# Side-chain changes at the interface of a minibinder and an RNA phosphodiesterase

The starting design is a 74-residue minibinder that rests mainly through two helices on its target, the RNA 2',3'-cyclic phosphodiesterase of an unclassified Caldilineaceae bacterium. All structures and binding outcomes described here are computed, not measured.

Target sequence: MRTFVAIEIPRDVKKQLRAQQDRLRELPALRERPSVLRWTNPDNLHLTLRFLGETETSRRNHLQNGLANIAARHAPFTLALSHLGCFRSWSNLRVLWVGIRSESAALQGLQADVESLARRVGFAPERNSFSPHITLARTVRNAQRPALRATSQQLRRLAEEDLFQTGADWNVGELHFIRSVLGRGGAQYAYLATCALTDKA

Starting design: MTKEEVKSLSKEVAFLYHDILEPDGNVKKVKVEADKKGENFKVIIIYKDGTKEEEPMTLDELYDLYDFLKEQFQ

Modelled complex:
């Protein structure tokens, strides 16, 4: 089975992000060539802490117990949406995302503990530094270059002019262990565990 | 990149790509082979009828493919 560890986005924040996805689709380049991007299903919007990939059944209980223990050691904390951004660059657009702002190291500390657990269970170390974000859309594999370039220019302008702003913040109180199954309509999630962040100090 | 990181990336790409292609019913296996330096790769799709397709990739292209594949599950 395929799994990952994530923080869920509250419904009201997902609604704001959905509204922003709809607003972005109204850009002239995307009205003309909408198929250059594939948009994340709003119900699937989330903040990934760790993609685990192929996960053997023998590892599930260790992961679930470890995640529950991690969650018990971390207090709830606040996150906010920041600015529109991309990977890898506006000249090589692959992923369109919204960044995460945090006033403390709580998110980084939580993610570091999840990474440590993954390594102890036997997963290979994550290759990239943790860069918290919520993916809004991805480029389609065979998108026409002129259409993609025009799309990227229009998105870049919104990002650089600070015109993409939701103002949303929320309290993070849970950590989720999620199974992902691909279907014809995209990814479907089964929640294997939900672990409450508790302040047990 | 270390040799261990190259092997890990190659295994993850092969695994995720196979899982995305399996519902079509005609794919037997996906392999990713790296050269000795870990700079050039070959993605190989083996079909149930014994035919295969190969696509050469640079490391950057393999990472781009990996990021695409991960997103199908998130």
């Amino acid at each position: 089975m395929r799994t990952f560890v994530a923080i869920e986005i509250p419904r009201d924040v997902k609604k704001q992000l959905r509204a922003q996805q709809d607003r972005l689709r109204e850009l002239p380049a995307l009205r003309e060539r909408p198929s250059v991007l594939r948009w994340t299903n709003p119900d699937n919007l989330h903040l990934t802490l760790r993609f685990l990939g192929e996960t053997e059944t023998s590892r599930r209980n260790h992961l679930q117990n470890g995640l529950a223990n991690i969650a018990a050691r971390h207090a709830p904390f606040t996150l906010a949406l920041s600015h529109l951004g991309c990977f890898r660059s506006w000249s090589n657009l692959r992923v369109l995302w919204v960044g995460i702002r945090s006033e403390s190291a709580a998110l980084q500390g939580l993610q570091a503990d999840v990474e440590s657990l993954a390594r102890r269970v036997g997963f290979a170390p994550e290759r990239n530094s943790f860069s918290p974000h919520i993916t809004l859309a991805r480029t389609v594999r065979n998108a026409q270059r002129p259409a993609l370039r025009a799309t990227s220019q229009q998105l870049r302008r919104l990002a650089e002019e600070d015109l993409f702003q939701t103002g949303a913040d929320w309290n993070v109180g849970e950590l989720h262990f999620i199974r992902s199954v691909l279907g014809r309509g995209g990814a479907q999630y089964a929640y294997l565990a939900t672990c409450a962040l508790t302040d047990k100090a | 990149m270390t040799k261990e990181e190259v092997k890990s990336l190659s295994k993850e790409v092969a695994f995720l790509y196979h899982d995305i292609l399996e519902p079509d019913g005609n794919v037997k296996k996906v392999k990713v082979e790296a050269d000795k330096k870990g700079e050039n790769f070959k993605v190989i799709i083996i079909y149930k009828d014994g035919t295969k397709e190969e696509e050469p990739m640079t490391l950057d292209e393999l990472y781009d493919l990996y990021d695409f594949l991960k997103e199908q599950f998130q």

On the binder's first helix, F15, L16 and D19 gather around target R2. On the second, acidic residues pair with target R88, R127 and R138, while binder K70 lies against target F51. Each trial alters the best design so far, the incumbent, and is compared with it.

## The first helix

Trial 1 makes E5→Q, replacing a glutamate that has no lasting contact with the target. With this change in place, the binder is predicted to match the incumbent. The glutamine finds no partner either, which probably explains the tie, and E5 stays.

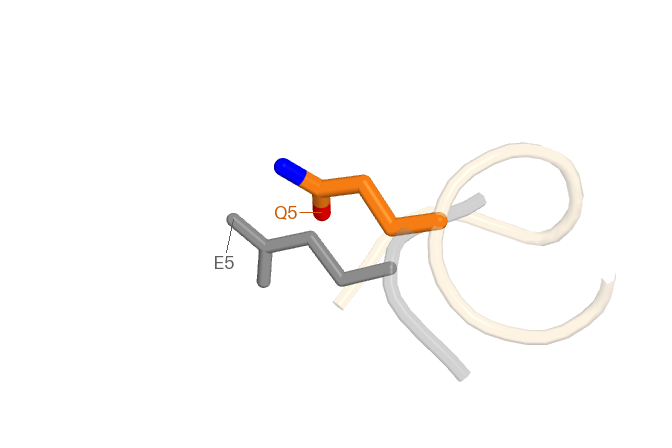
E5→Q, with the old side chain in gray and the new in orange; target residues, blue in other close-ups, are too distant to be drawn. Throughout, dashed lines are the polar contacts of just the one model drawn; the text follows the consensus of the predictions, so the two can differ.

Trial 2 makes F15→S, removing a ring that lies against target R2 and E54. Following this change, the binder is expected to bind more strongly, and the variant becomes the incumbent. Serine hydrogen-bonds to target R2 through both side chain and backbone. Elsewhere, binder F68 meets target R94, and binder D67 nears the like-charged target E126. A small polar residue seems to suit this charged patch better than a bulky ring.

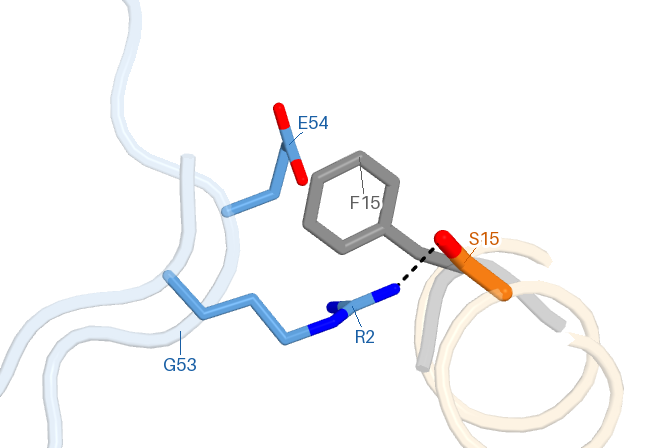
F15→S beside target R2, G53 and E54.

## The second helix

Trial 3 makes D67→R, where the aspartate forms a salt bridge with target R88, hydrogen-bonds to target N128 and sits near target E126. The prediction is reduced binding, so D67 stays. Arginine only grazes target F87 and N128. New contacts elsewhere, including a salt bridge from binder D60 to target R127, apparently cannot offset the local bonds lost with this long, positive side chain.

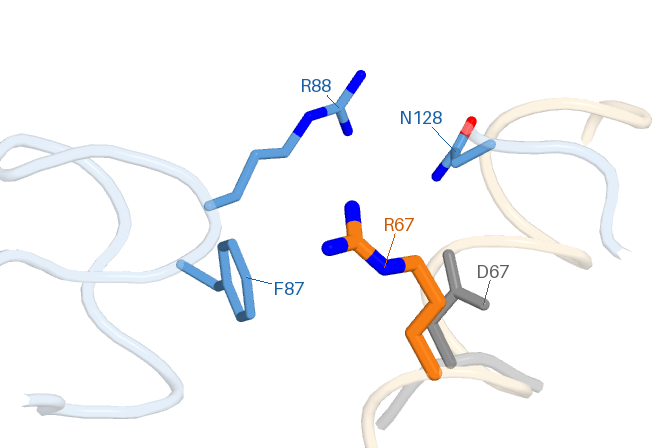
D67→R with target F87, R88 and N128.

Trial 4 makes K70→E, at a lysine that rests on target F51 and pairs with target E126. Predicted affinity is greatly diminished relative to the incumbent, and the change is dropped. The variant cannot be placed reliably on the target, so its contacts are unknown. Plausibly, reversing the charge turns attraction to target E126 into repulsion.

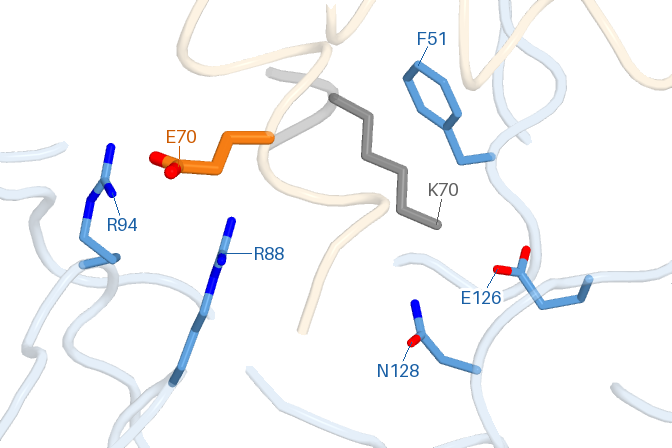
K70→E among target F51, R88, R94, E126 and N128.

Trial 5 makes K70→E + Q72→L, replacing the same lysine and a glutamine that hydrogen-bonds to target R38. This variant is predicted to bind far less tightly than the incumbent, and neither change is kept. Again no dependable pose emerges. The charge reversal alone suffices for a large loss, so the leucine's own effect is unclear, except that it brings no rescue.

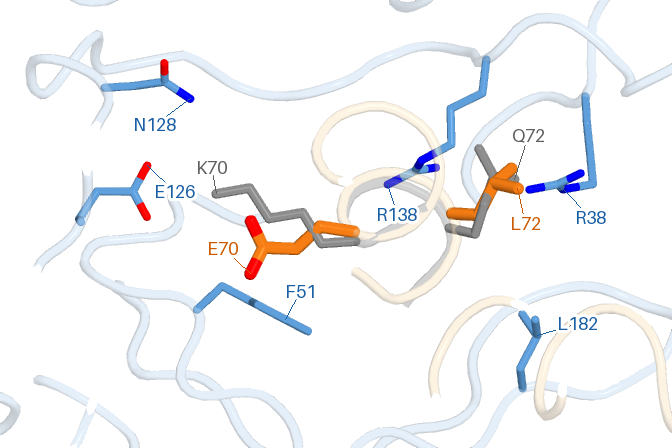
K70→E + Q72→L laid onto the earlier design's pose, with target R38, F51, E126, N128, R138 and L182.

## Along the face of the first helix

Trial 6 makes S15→D, at the serine that hydrogen-bonds to target R2. With aspartate in place, the modelled binder appears to equal the incumbent, which keeps S15. Despite its complementary charge, aspartate only brushes target R2. The earlier gain here may therefore owe more to removing the ring than to serine's hydrogen bonds.

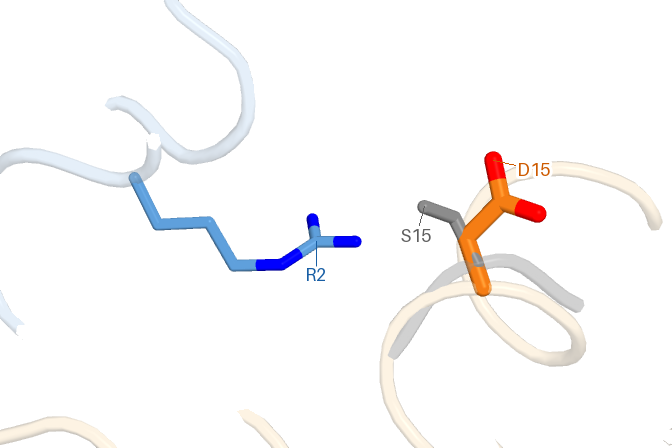
S15→D next to target R2.

Trial 7 makes I20→Y, where isoleucine leans on target L182. Following the change, computed binding is stronger, and Y20 is carried forward. Tyrosine retains that contact and also reaches target R141, while binder D67 no longer sits close to target E126. An aromatic ring offers arginine a broad surface to lie on, a likely source of the gain.

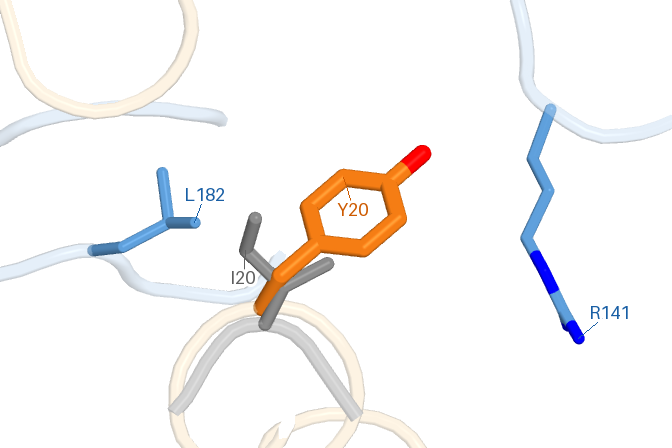
I20→Y with target R141 and L182.

Trial 8 makes E5→Q + E12→N. Binder E5 still lacks a steady partner, whereas E12 forms a salt bridge with target R2. The prediction is greatly enhanced binding, and both changes enter the incumbent. The pose shifts: binder N12 hydrogen-bonds to the backbone of target L52 and E54 and lies against G53, while binder Q5 bonds to the backbone of target R119 and F123 and nestles against G122, F123 and A124. Binder M1, L9 and K11 gain contacts with target P125, A124 and E56, respectively, as binder Y20 leaves target L182.

Amides can donate hydrogen bonds to backbone carbonyls, which carboxylates cannot, and this may favor the new pose. Since E5→Q alone was neutral earlier, the glutamine seems to need the new setting; E12→N is not tested alone.

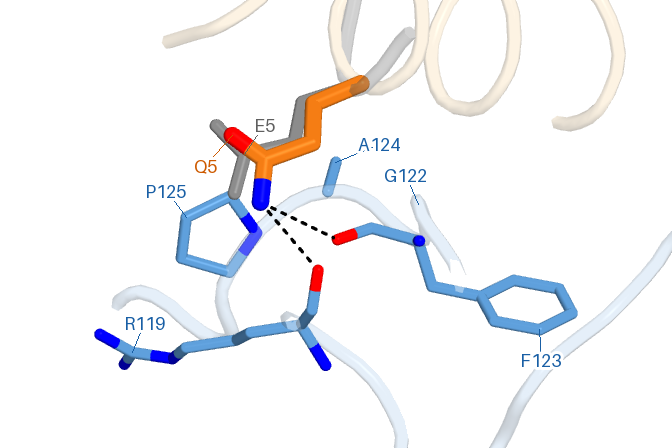
E5→Q, with the old binder laid onto the new pose, beside target R119, G122, F123, A124 and P125.

## Contacts across both helices

Trial 9 makes D67→T. The aspartate now hydrogen-bonds to target N128 and is once more near target E126. Predicted affinity is retained, and the incumbent stands. Threonine keeps the hydrogen bond and removes the like-charge pairing. Taken with the arginine result, this suggests that a short partner for target N128 matters more than a negative charge.

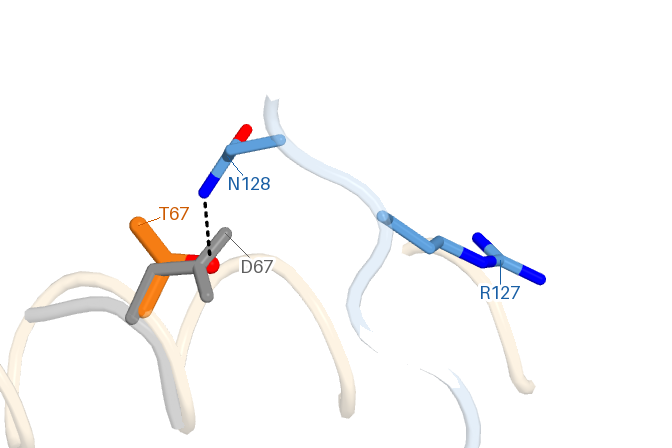
D67→T with target R127 and N128.

Trial 10 makes N12→H, at the asparagine that holds the backbone of target L52 and E54. The variant is expected to bind far less tightly than the incumbent and is set aside. Histidine makes no persistent contact, the pose moves, and binder M1 and Q5 lose contacts with target P125, R119 and G122. The larger ring probably cannot reproduce the amide's bonding geometry along the target strand.

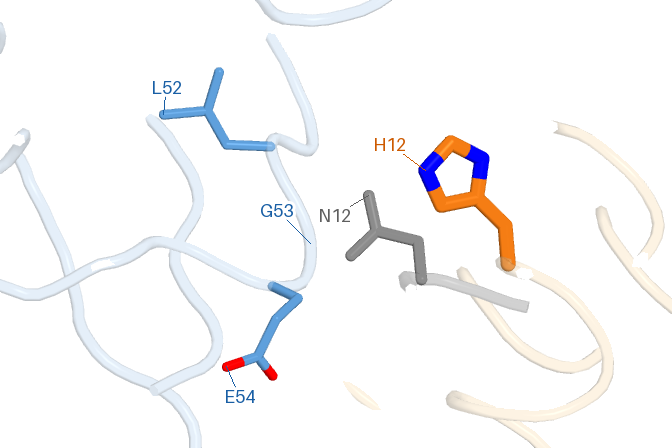
N12→H beside target L52, G53 and E54.

Trial 11 makes D19→V + F68→Q. The aspartate pairs with target R2 and touches target L182, and the phenylalanine rests on target R94. With both changes in place, the binder is predicted to match the incumbent, and neither is adopted. Valine only skims target R2 and L182, glutamine scarcely reaches target R88, and binder Q72 loses its backbone bond to target R38. The thinner contacts do not explain the tie, though they may simply contribute little.

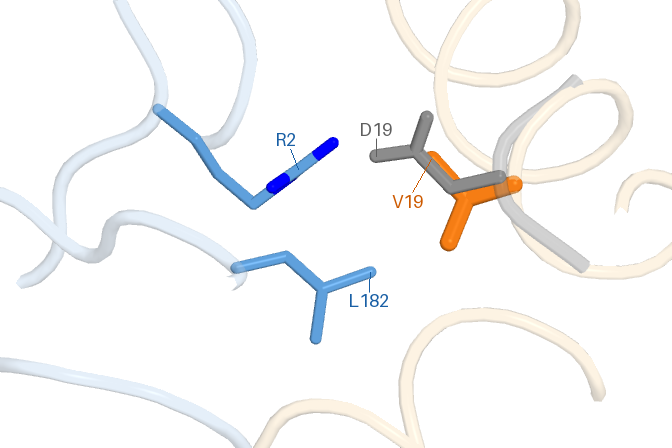
D19→V with target R2 and L182.

## The ends and middle of the first helix

Trial 12 makes Q5→D, at the glutamine bonded to the backbone of target R119 and F123. Following this change, modelled binding is much weaker, so Q5 remains. Aspartate has no stable partner, and the binder shifts, losing the contacts of its M1, L9 and K11. The side chain is shorter and lacks a hydrogen-bond donor, so it probably cannot secure this end of the helix.

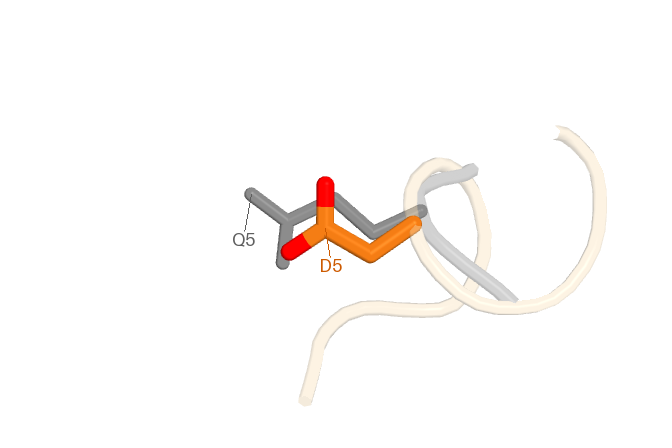
Q5→D, with the old binder laid onto the new pose and no target residue near enough to be drawn.

Trial 13 makes L16→Y, where leucine sits against target R2 and F51. The prediction is sharply reduced binding, and L16 is kept. Tyrosine preserves both contacts and adds a hydrogen bond to the backbone of target E54. However, the pose shifts, and although new bonds form elsewhere, binder M1 and Q5 lose contacts. The extra bulk may push the helix out of its favored position.

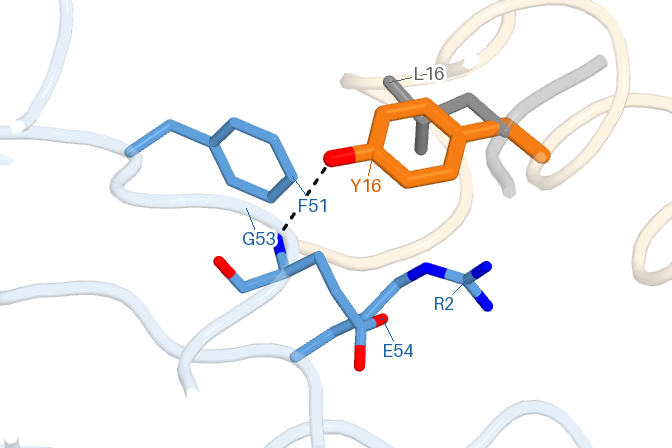
L16→Y among target R2, F51, G53 and E54.

Trial 14 makes K11→L + D24→E, at residues that form salt bridges with target E56 and R141, respectively. Computed affinity holds at about the incumbent's level, and neither change is carried forward. Leucine hardly meets target E54, and glutamate only grazes target R141 and N142. Both bridges may be dispensable, or a new contact between binder E4 and target R59 may compensate.

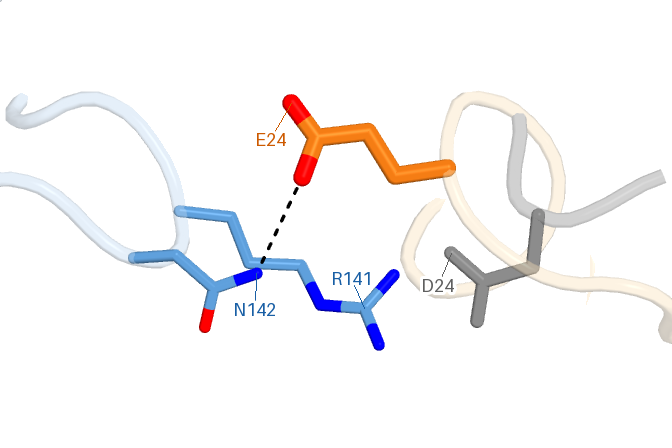
D24→E in the paired variant, with target R141 and N142.

Trial 15 makes D24→E alone, again replacing the aspartate paired with target R141. This variant is predicted to bind about as tightly as the incumbent, so D24 stays. Glutamate keeps the salt bridge and lies against the arginine, whose flexibility probably accommodates either length of acid.

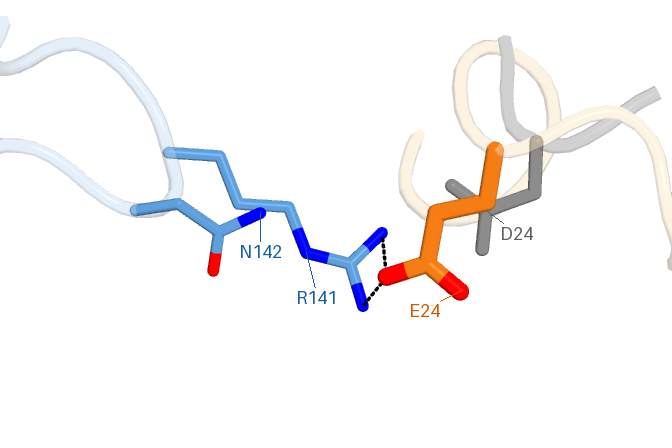
D24→E alone, with target R141 and N142.

## The interface as a whole

The best design is the variant from trial 8, carrying E5→Q + E12→N + F15→S + I20→Y. It is predicted to bind far more strongly than the start, and its interface is modelled with confidence.

Final design: MTKEQVKSLSKNVASLYHDYLEPDGNVKKVKVEADKKGENFKVIIIYKDGTKEEEPMTLDELYDLYDFLKEQFQ

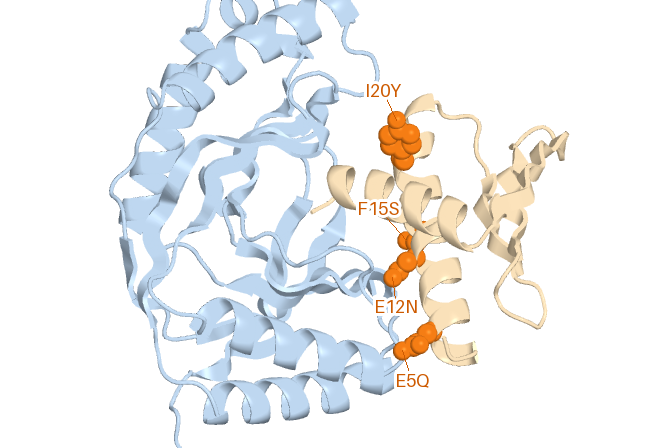
The whole final complex, with the target in pale blue, the binder in pale orange and side chains that differ from the start as orange spheres.

The predictions favor a binder whose first helix grips the target's backbone with amides: glutamine at position 5 for target R119 and F123, and asparagine at 12 for target L52 and E54. They also favor a small polar residue at 15, leucine at 16 against target R2 and F51, and tyrosine at 20 beside target R141. On the second helix, they prefer a short hydrogen-bonding residue at 67 for target N128, and lysine at 70 for target F51 and E126.

Binder positions 11, 19, 24 and 68 tolerate the changes tried, mostly in pairs. The choices to avoid, on these predictions, are aspartate at 5, aromatic rings at 12, 15 or 16, arginine at 67 and glutamate at 70.